Target, a GxxExxY protein from Bacteroidota: MNNTDRNRIIAQIESMMNQIWEKLGEGLPLATYRECLIFELRSAMLSFRENVVIPVTYKYFKPENQLKVDLLIENEIPVEIEMESSEAHRKMMAVLRHSGKPIGLLITLQVKPVRFILNKITYPQKIR

Starting design, an 89-residue minibinder: GKEKAEEMAEFLYEYFTEDGIEFLIEQFEEVIDENDEDGLKSLKYSFKYYFEDVDEEEAKEQLELLLEVMEDEELREKLEEEVEELFNQ

A model of the two together, with the target as the first chain:
Amino acid sequence: MNNTDRNRIIAQIESMMNQIWEKLGEGLPLATYRECLIFELRSAMLSFRENVVIPVTYKYFKPENQLKVDLLIENEIPVEIEMESSEAHRKMMAVLRHSGKPIGLLITLQVKPVRFILNKITYPQKIR
Amino acid sequence: GKEKAEEMAEFLYEYFTEDGIEFLIEQFEEVIDENDEDGLKSLKYSFKYYFEDVDEEEAKEQLELLLEVMEDEELREKLEEEVEELFNQ
């Protein structure tokens, strides 16, 4: 998948989140908005998987506690819905680093004003 | 002038593969040329997290340098030339 295709899908997700917010408003659990996004993904016939394990290996050892991402859309774009924090951004960075995906979408709830922010997170291929 | 592009190229060469730098340049180019303010904000935030072993002030300086280079067509071309030269030596 090229980056134009990734950006197109991200724009579709942004439209879905705007519609969800317009109809439901603030004050609901993050899980509720996530369920609505999943509903919209199915309605748009976008392929996705939930609770995807991102394999992490330390030397020759694979820990039992693994990195997970909420959604993997079109087998290309990791997506998370979380409260805004530096930890959420670092987690998405780790997801990209270990999955080899160059772009992920971190959807965070901002407090003032209350709204979703769609953070396109990128991770260029590093030498180490 | 062009020494800024050379400095930026040397910094990027230290951390990324050639494909990684091409991707990084492409992402910044797209958001700058399309005046995508939200996209630019997201890229700036991501950039900060690429370098956990670089102090925050240095990361900000390198980001400012990258933006200055990417916003000037002549410097952008020089950056691409310098990156290519570094990987072909």

The site centred on the target's strand K120 to T122 and the following loop, Y123 to I127. Nearby lay target residues P102 and I103, along with helical N3, N7, H89, R90 and M93. The binder met this surface with its second and third helices and the segment at positions 15 to 17. All structures and binding effects here were computed, not measured, and may be mistaken. Each variant made changes to the binder that was best so far, the incumbent.

## Variant 1

Changing Y to H at position 15 and Y to W at position 50 was predicted to stabilize the complex, giving a new incumbent. H15 kept the backbone hydrogen bond to target I127, which needs no particular side chain. On helix 3, W50 still lay against target T122 to P124 and bonded to the T122 backbone, but lost the M93 contact and a further bond to T122. Neither change could be credited separately.

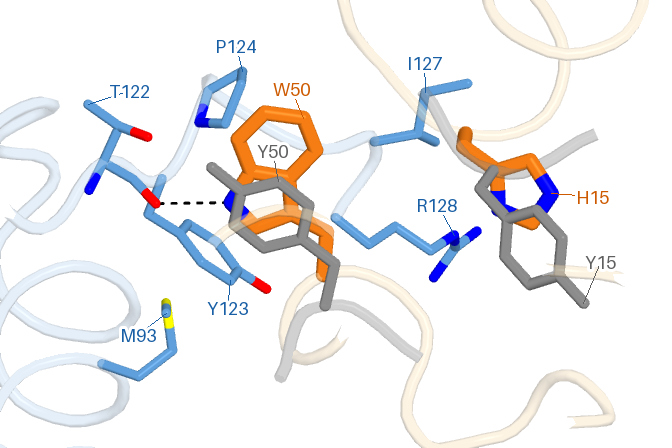
Y to W at 50 and Y to H at 15, with old side chains gray, new ones orange, and target residues, including T122, P124 and I127, blue. Each close-up shows one of several predicted models, with close polar atoms joined by dashes; the text goes by what most predictions agree on, which may be fewer bonds.

## Variant 2

With Q to K at position 27 and Y to L at position 45, the binder was less likely to bind, by the model. On helix 2, Q27 had hydrogen-bonded to target K120; lysine, which would repel that residue, rested on target I103 instead. L45 lost tyrosine's contact with target H89.

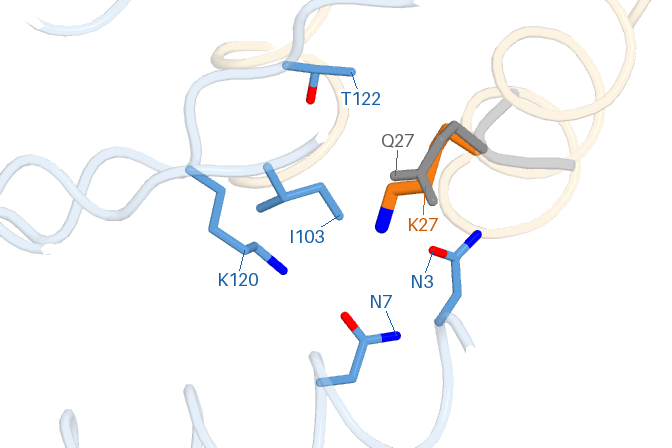
Q to K at 27, near target I103 and K120.

## Variant 3

H to Y at position 15 and F to T at position 16 were predicted to destabilize the complex greatly. No reliable binding geometry emerged. Y15 had been accommodated in the starting design, so suspicion fell on the small, polar threonine, which replaced a loop ring lying against target P124 and K126.

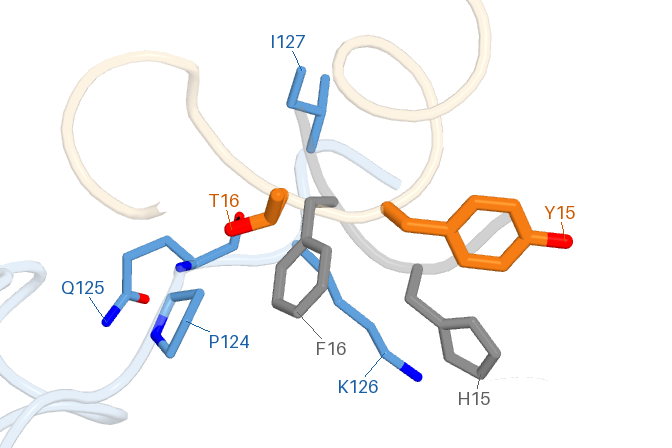
F to T at 16 and H to Y at 15, beside target P124 to I127.

## Variant 4

F to Y at position 16, paired with Y to H at position 49, made binding far less likely, by the model. The binder could not be placed with confidence. The added hydroxyl may have suited the surface at target P124 poorly, or histidine may have covered target R90 and M93 less well than Y49.

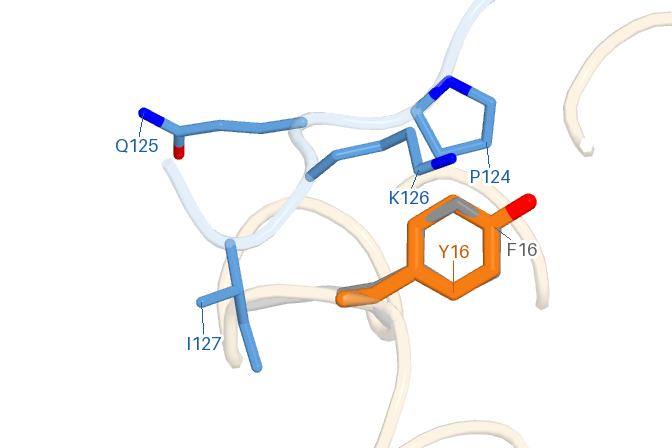
F to Y at 16, overlaid on the earlier pose beside target P124 and K126.

## Variant 5

Changing E to P at position 14 and F to M at position 16 brought a large predicted destabilization and an uncertain pose. E14 had only grazed target I127, but proline could distort the end of helix 1. Methionine offered target P124 no flat ring.

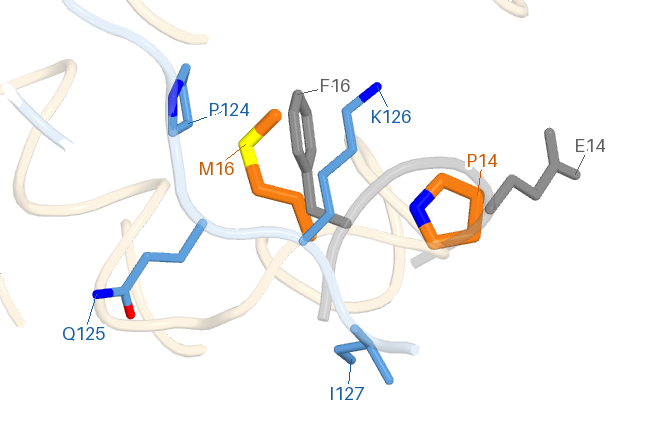
F to M at 16 and E to P at 14, near target P124 to I127.

## Variant 6

A binder with F to L at position 16 and W to L at position 50 was much less likely to bind, by the model. It found no dependable pose. Both rings had touched target P124, and leucines probably covered this region too sparsely.

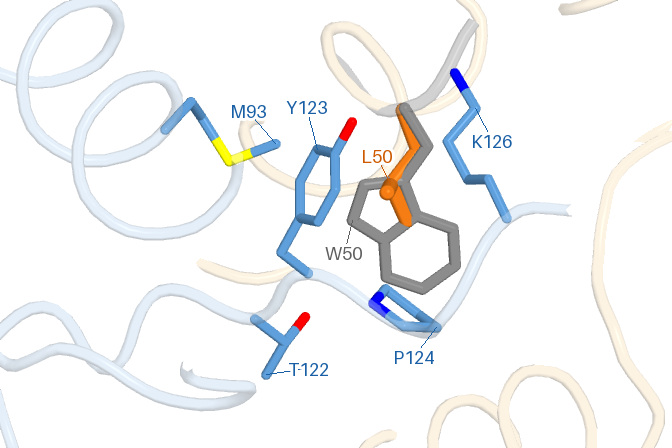
W to L at 50, facing target M93 and T122 to P124.

## Variant 7

F to Y at position 23 and E to I at position 30 sharply destabilized the predicted complex, leaving its arrangement unresolved. F23 had nestled among target N3, P102, I103, T122 and P124, where a hydroxyl might be costly to bury. Isoleucine could not replace E30's hydrogen bond to target N7.

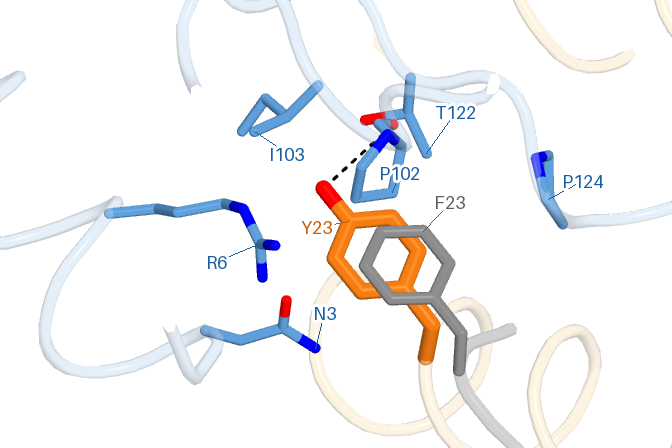
F to Y at 23, among target N3, P102, I103 and P124.

## Variant 8

S to N at position 42 and A to V at position 59 made the design more likely to bind, by the model, and it became the incumbent. N42 traded serine's hydrogen bond to the target K120 backbone for packing against target N119. Position 59, in helix 4, had no lasting target contact either way. These contacts did not explain the gain.

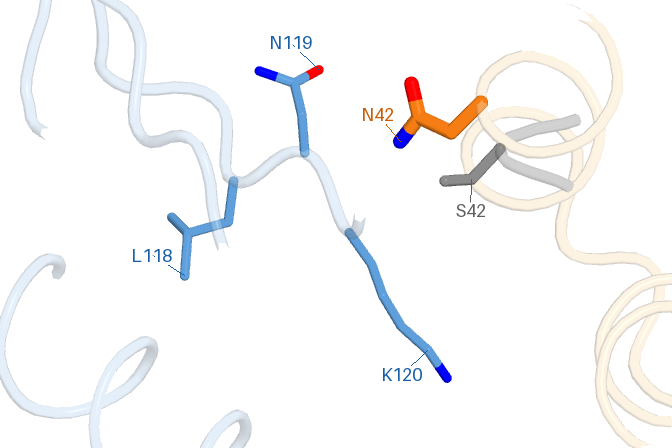
S to N at 42, beside target N119 and K120.

## Variant 9

Changing S to D at position 46 and F to L at position 51 was predicted to stabilize the complex, and both were carried forward. D46 kept serine's bond to the target T122 backbone, added hydrogen bonds to target H89 and T122, and packed against target M93 and I121. A carboxylate plausibly suited this cluster of hydrogen-bond donors, although its effect was not isolated.

Position 51 remained at the fringe of target K126. Elsewhere, binder D53 gained a salt bridge to that lysine, and binder Y49 regained contact with target H89.

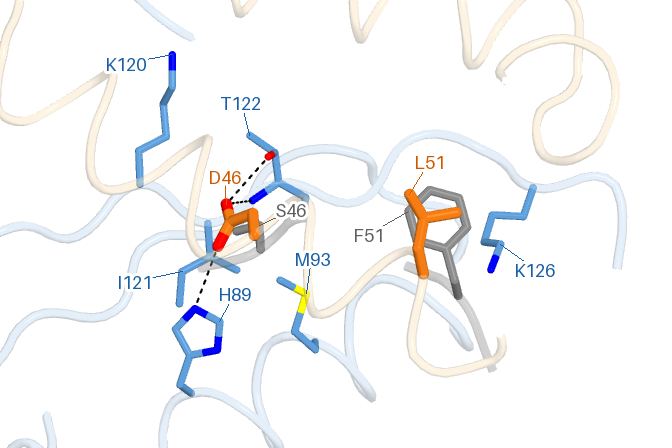
S to D at 46 and F to L at 51, with target H89, T122 and K126.

## Variant 10

With Y to K at position 13 and F to L at position 16, binding became far less likely, by the model. Position 13 merely brushed target I127 before and after. L16 still reached target P124 and K126, but binder L24 lost touch with P124, suggesting looser packing around the proline.

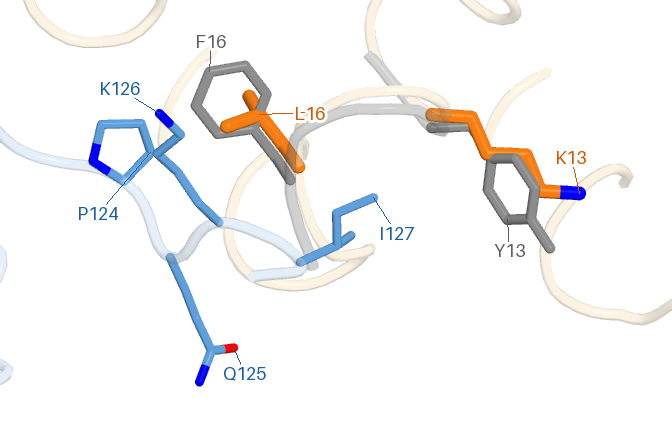
F to L at 16 and Y to K at 13, near target P124 to I127.

## Variant 11

F to L at position 16, this time with Y to I at position 45, was predicted to destabilize the complex. Both new residues kept their predecessors' partners, I45 resting on target H89. Yet binder L24 again parted from target P124, hinting that the F16 ring supported its neighbour's packing.

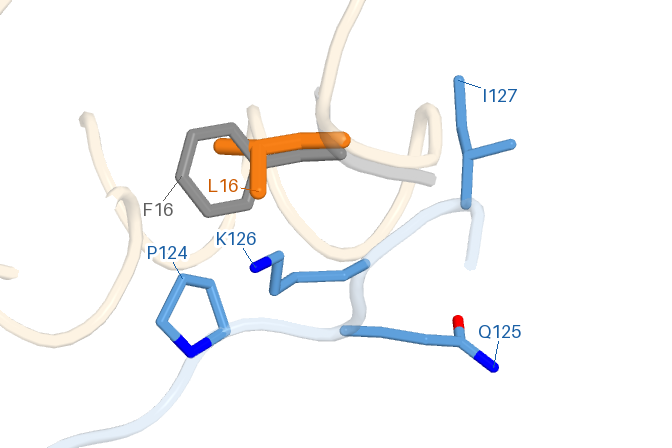
F to L at 16, against target P124 and K126.

## Variant 12

Combining F to L at position 16 with Q to E at position 27 caused a large predicted destabilization. E27 formed a salt bridge to target K120 and a hydrogen bond to target N3, but gave up glutamine's packing on target T122. Binder L24 lost target P124, and binder W50 lost a contact it had recovered with target M93. The charge pair apparently could not offset the poorer packing.

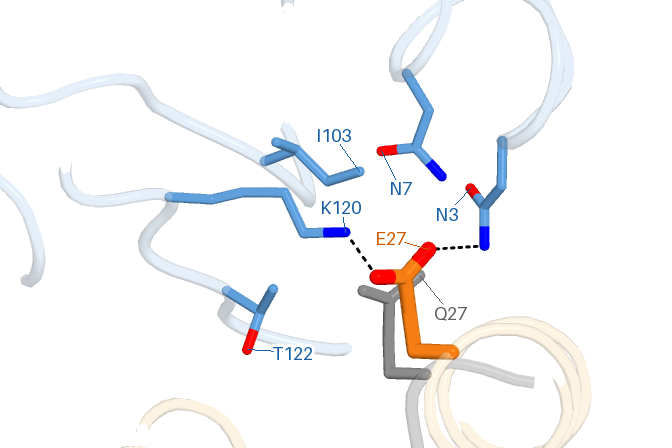
Q to E at 27, near target N3, K120 and T122.

## Variant 13

F to R at position 23 and E to D at position 26 left the design much less likely to bind, by the model. Of phenylalanine's partners, arginine retained only target T122, and its charge probably suited the largely nonpolar patch badly. D26 lacked glutamate's bond to target N3, while binder Q27 lost its hold on target K120 and T122.

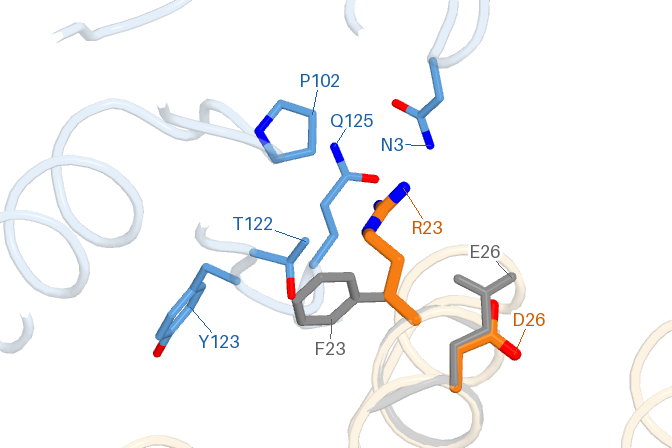
F to R at 23 and E to D at 26, near target N3, P102 and T122, with the old binder overlaid on the new pose.

## Variant 14

N to Q at position 42 and D to Y at position 53 were predicted to be strongly destabilizing. No trustworthy pose remained. N42 by then scarcely touched the target, whereas loop residue D53 had made a salt bridge to target K126 that tyrosine could not form.

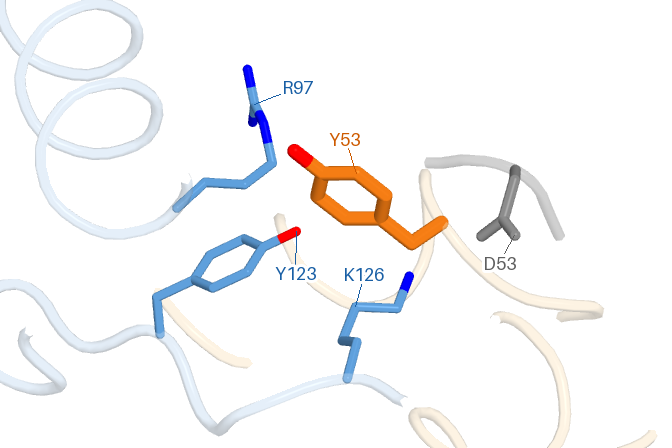
D to Y at 53, overlaid on the earlier pose near target K126.

## Variant 15

With F to V at position 23 and E to D at position 26, the design was about as likely to bind as the incumbent, by the model, and did not replace it. V23 kept target N3, P102 and I103 but lost T122 and P124, while D26 bonded to N3. A new salt bridge from binder D19 to target R6 may have balanced losses that included binder E30's bond to target N7.

Since variant 13 also carried D26, the comparison showed that the model much preferred valine to arginine at position 23.

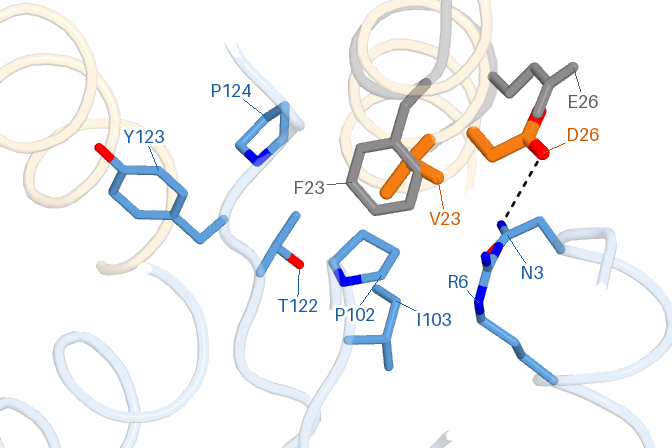
F to V at 23 and E to D at 26, with target N3, P102 and I103.

## Variant 16

Changing L to V at position 43 and W to L at position 50 severely destabilized the predicted complex. Its geometry was uncertain. L43 and W50 had both packed against target T122, and the smaller replacements may have left that strand poorly covered.

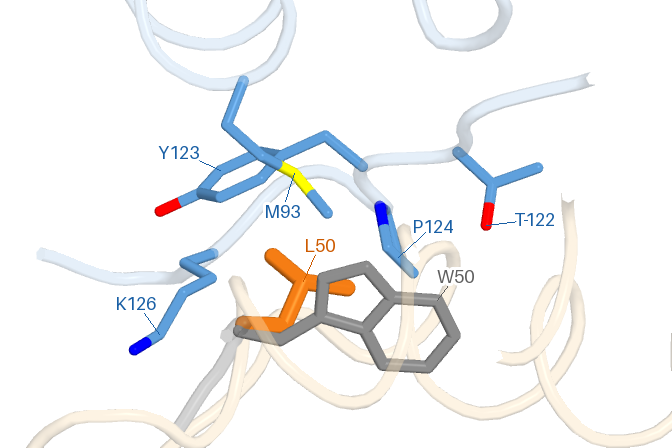
W to L at 50, overlaid on the earlier pose beside target M93, T122 and P124.

## Variant 17

D to L at position 46 and Y to Q at position 49 made binding far less likely, by the model, with no credible pose. Leucine could not supply aspartate's side-chain hydrogen bonds, and glutamine lacked the ring that had spanned target H89, R90 and M93.

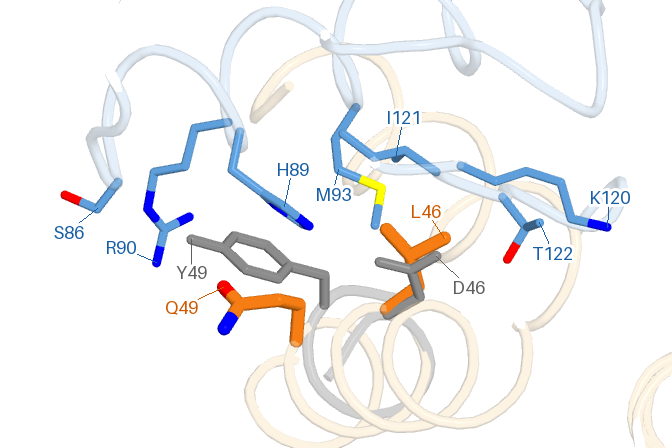
D to L at 46 and Y to Q at 49, overlaid on the earlier pose near target H89, R90 and T122.

## Variant 18

Y to L at position 45 with D to L at position 46 was predicted to destabilize the complex markedly. The binder again lacked a reliable placement. Both original residues had engaged target H89, and leucine at 46 may have left that histidine and target T122 without a polar partner.

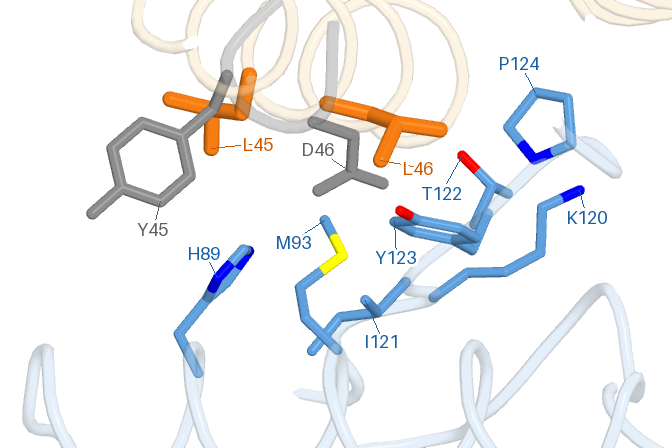
D to L at 46 and Y to L at 45, overlaid on the earlier pose near target H89 and T122.

## Variant 19

After F to W at position 16 and Q to N at position 27, the design was far less likely to bind, by the model. No convincing pose was found. Tryptophan may have crowded target P124 and K126, while the shorter asparagine may have fallen short of target K120.

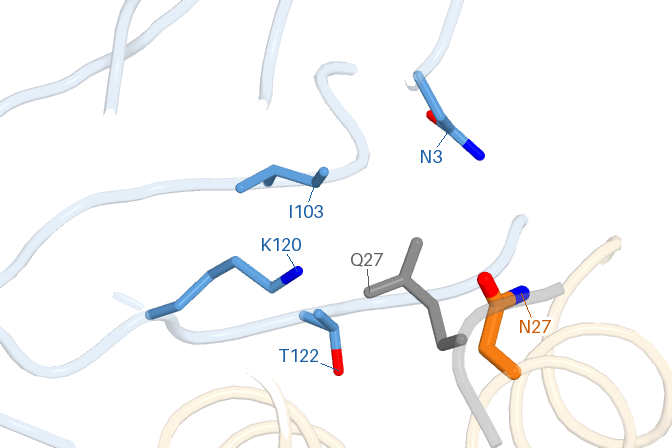
Q to N at 27, overlaid on the earlier pose near target K120 and T122.

## What the predictions favored

The best design was variant 9, carrying H15, N42, D46, W50, L51 and V59: GKEKAEEMAEFLYEHFTEDGIEFLIEQFEEVIDENDEDGLKNLKYDFKYWLEDVDEEEVKEQLELLLEVMEDEELREKLEEEVEELFNQ

It had a confidently modelled interface and was far more likely to bind than the starting design, by the model.

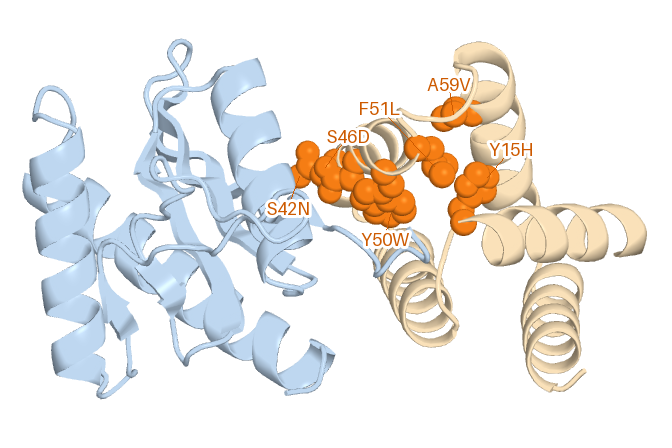
The final complex, with the target pale blue, the binder pale orange and changed side chains as orange spheres.

The predictions favored nonpolar cover around target P124, supplied by binder F16, F23, L24 and W50. Every variant replacing F16 fared worse, although each carried another change. Position 23 accepted phenylalanine or, alongside D26, valine, but not arginine. Binder Y45 and Y49 covered the target helix at H89, L43 rested on target T122, and positions 15 and 17 paired through their backbones with target I127 and Q125.

Around this packing, the model favored well-placed polar groups: binder D46 between target H89 and T122, Q27 at target K120, and acidic E26, E30, E52 and D53 facing target N3, N7, R90 and K126, respectively. On the evidence of paired changes, the choices to avoid were replacing F16, shrinking position 50 to leucine, putting leucine at 46, and placing a positive charge at 23 or 27.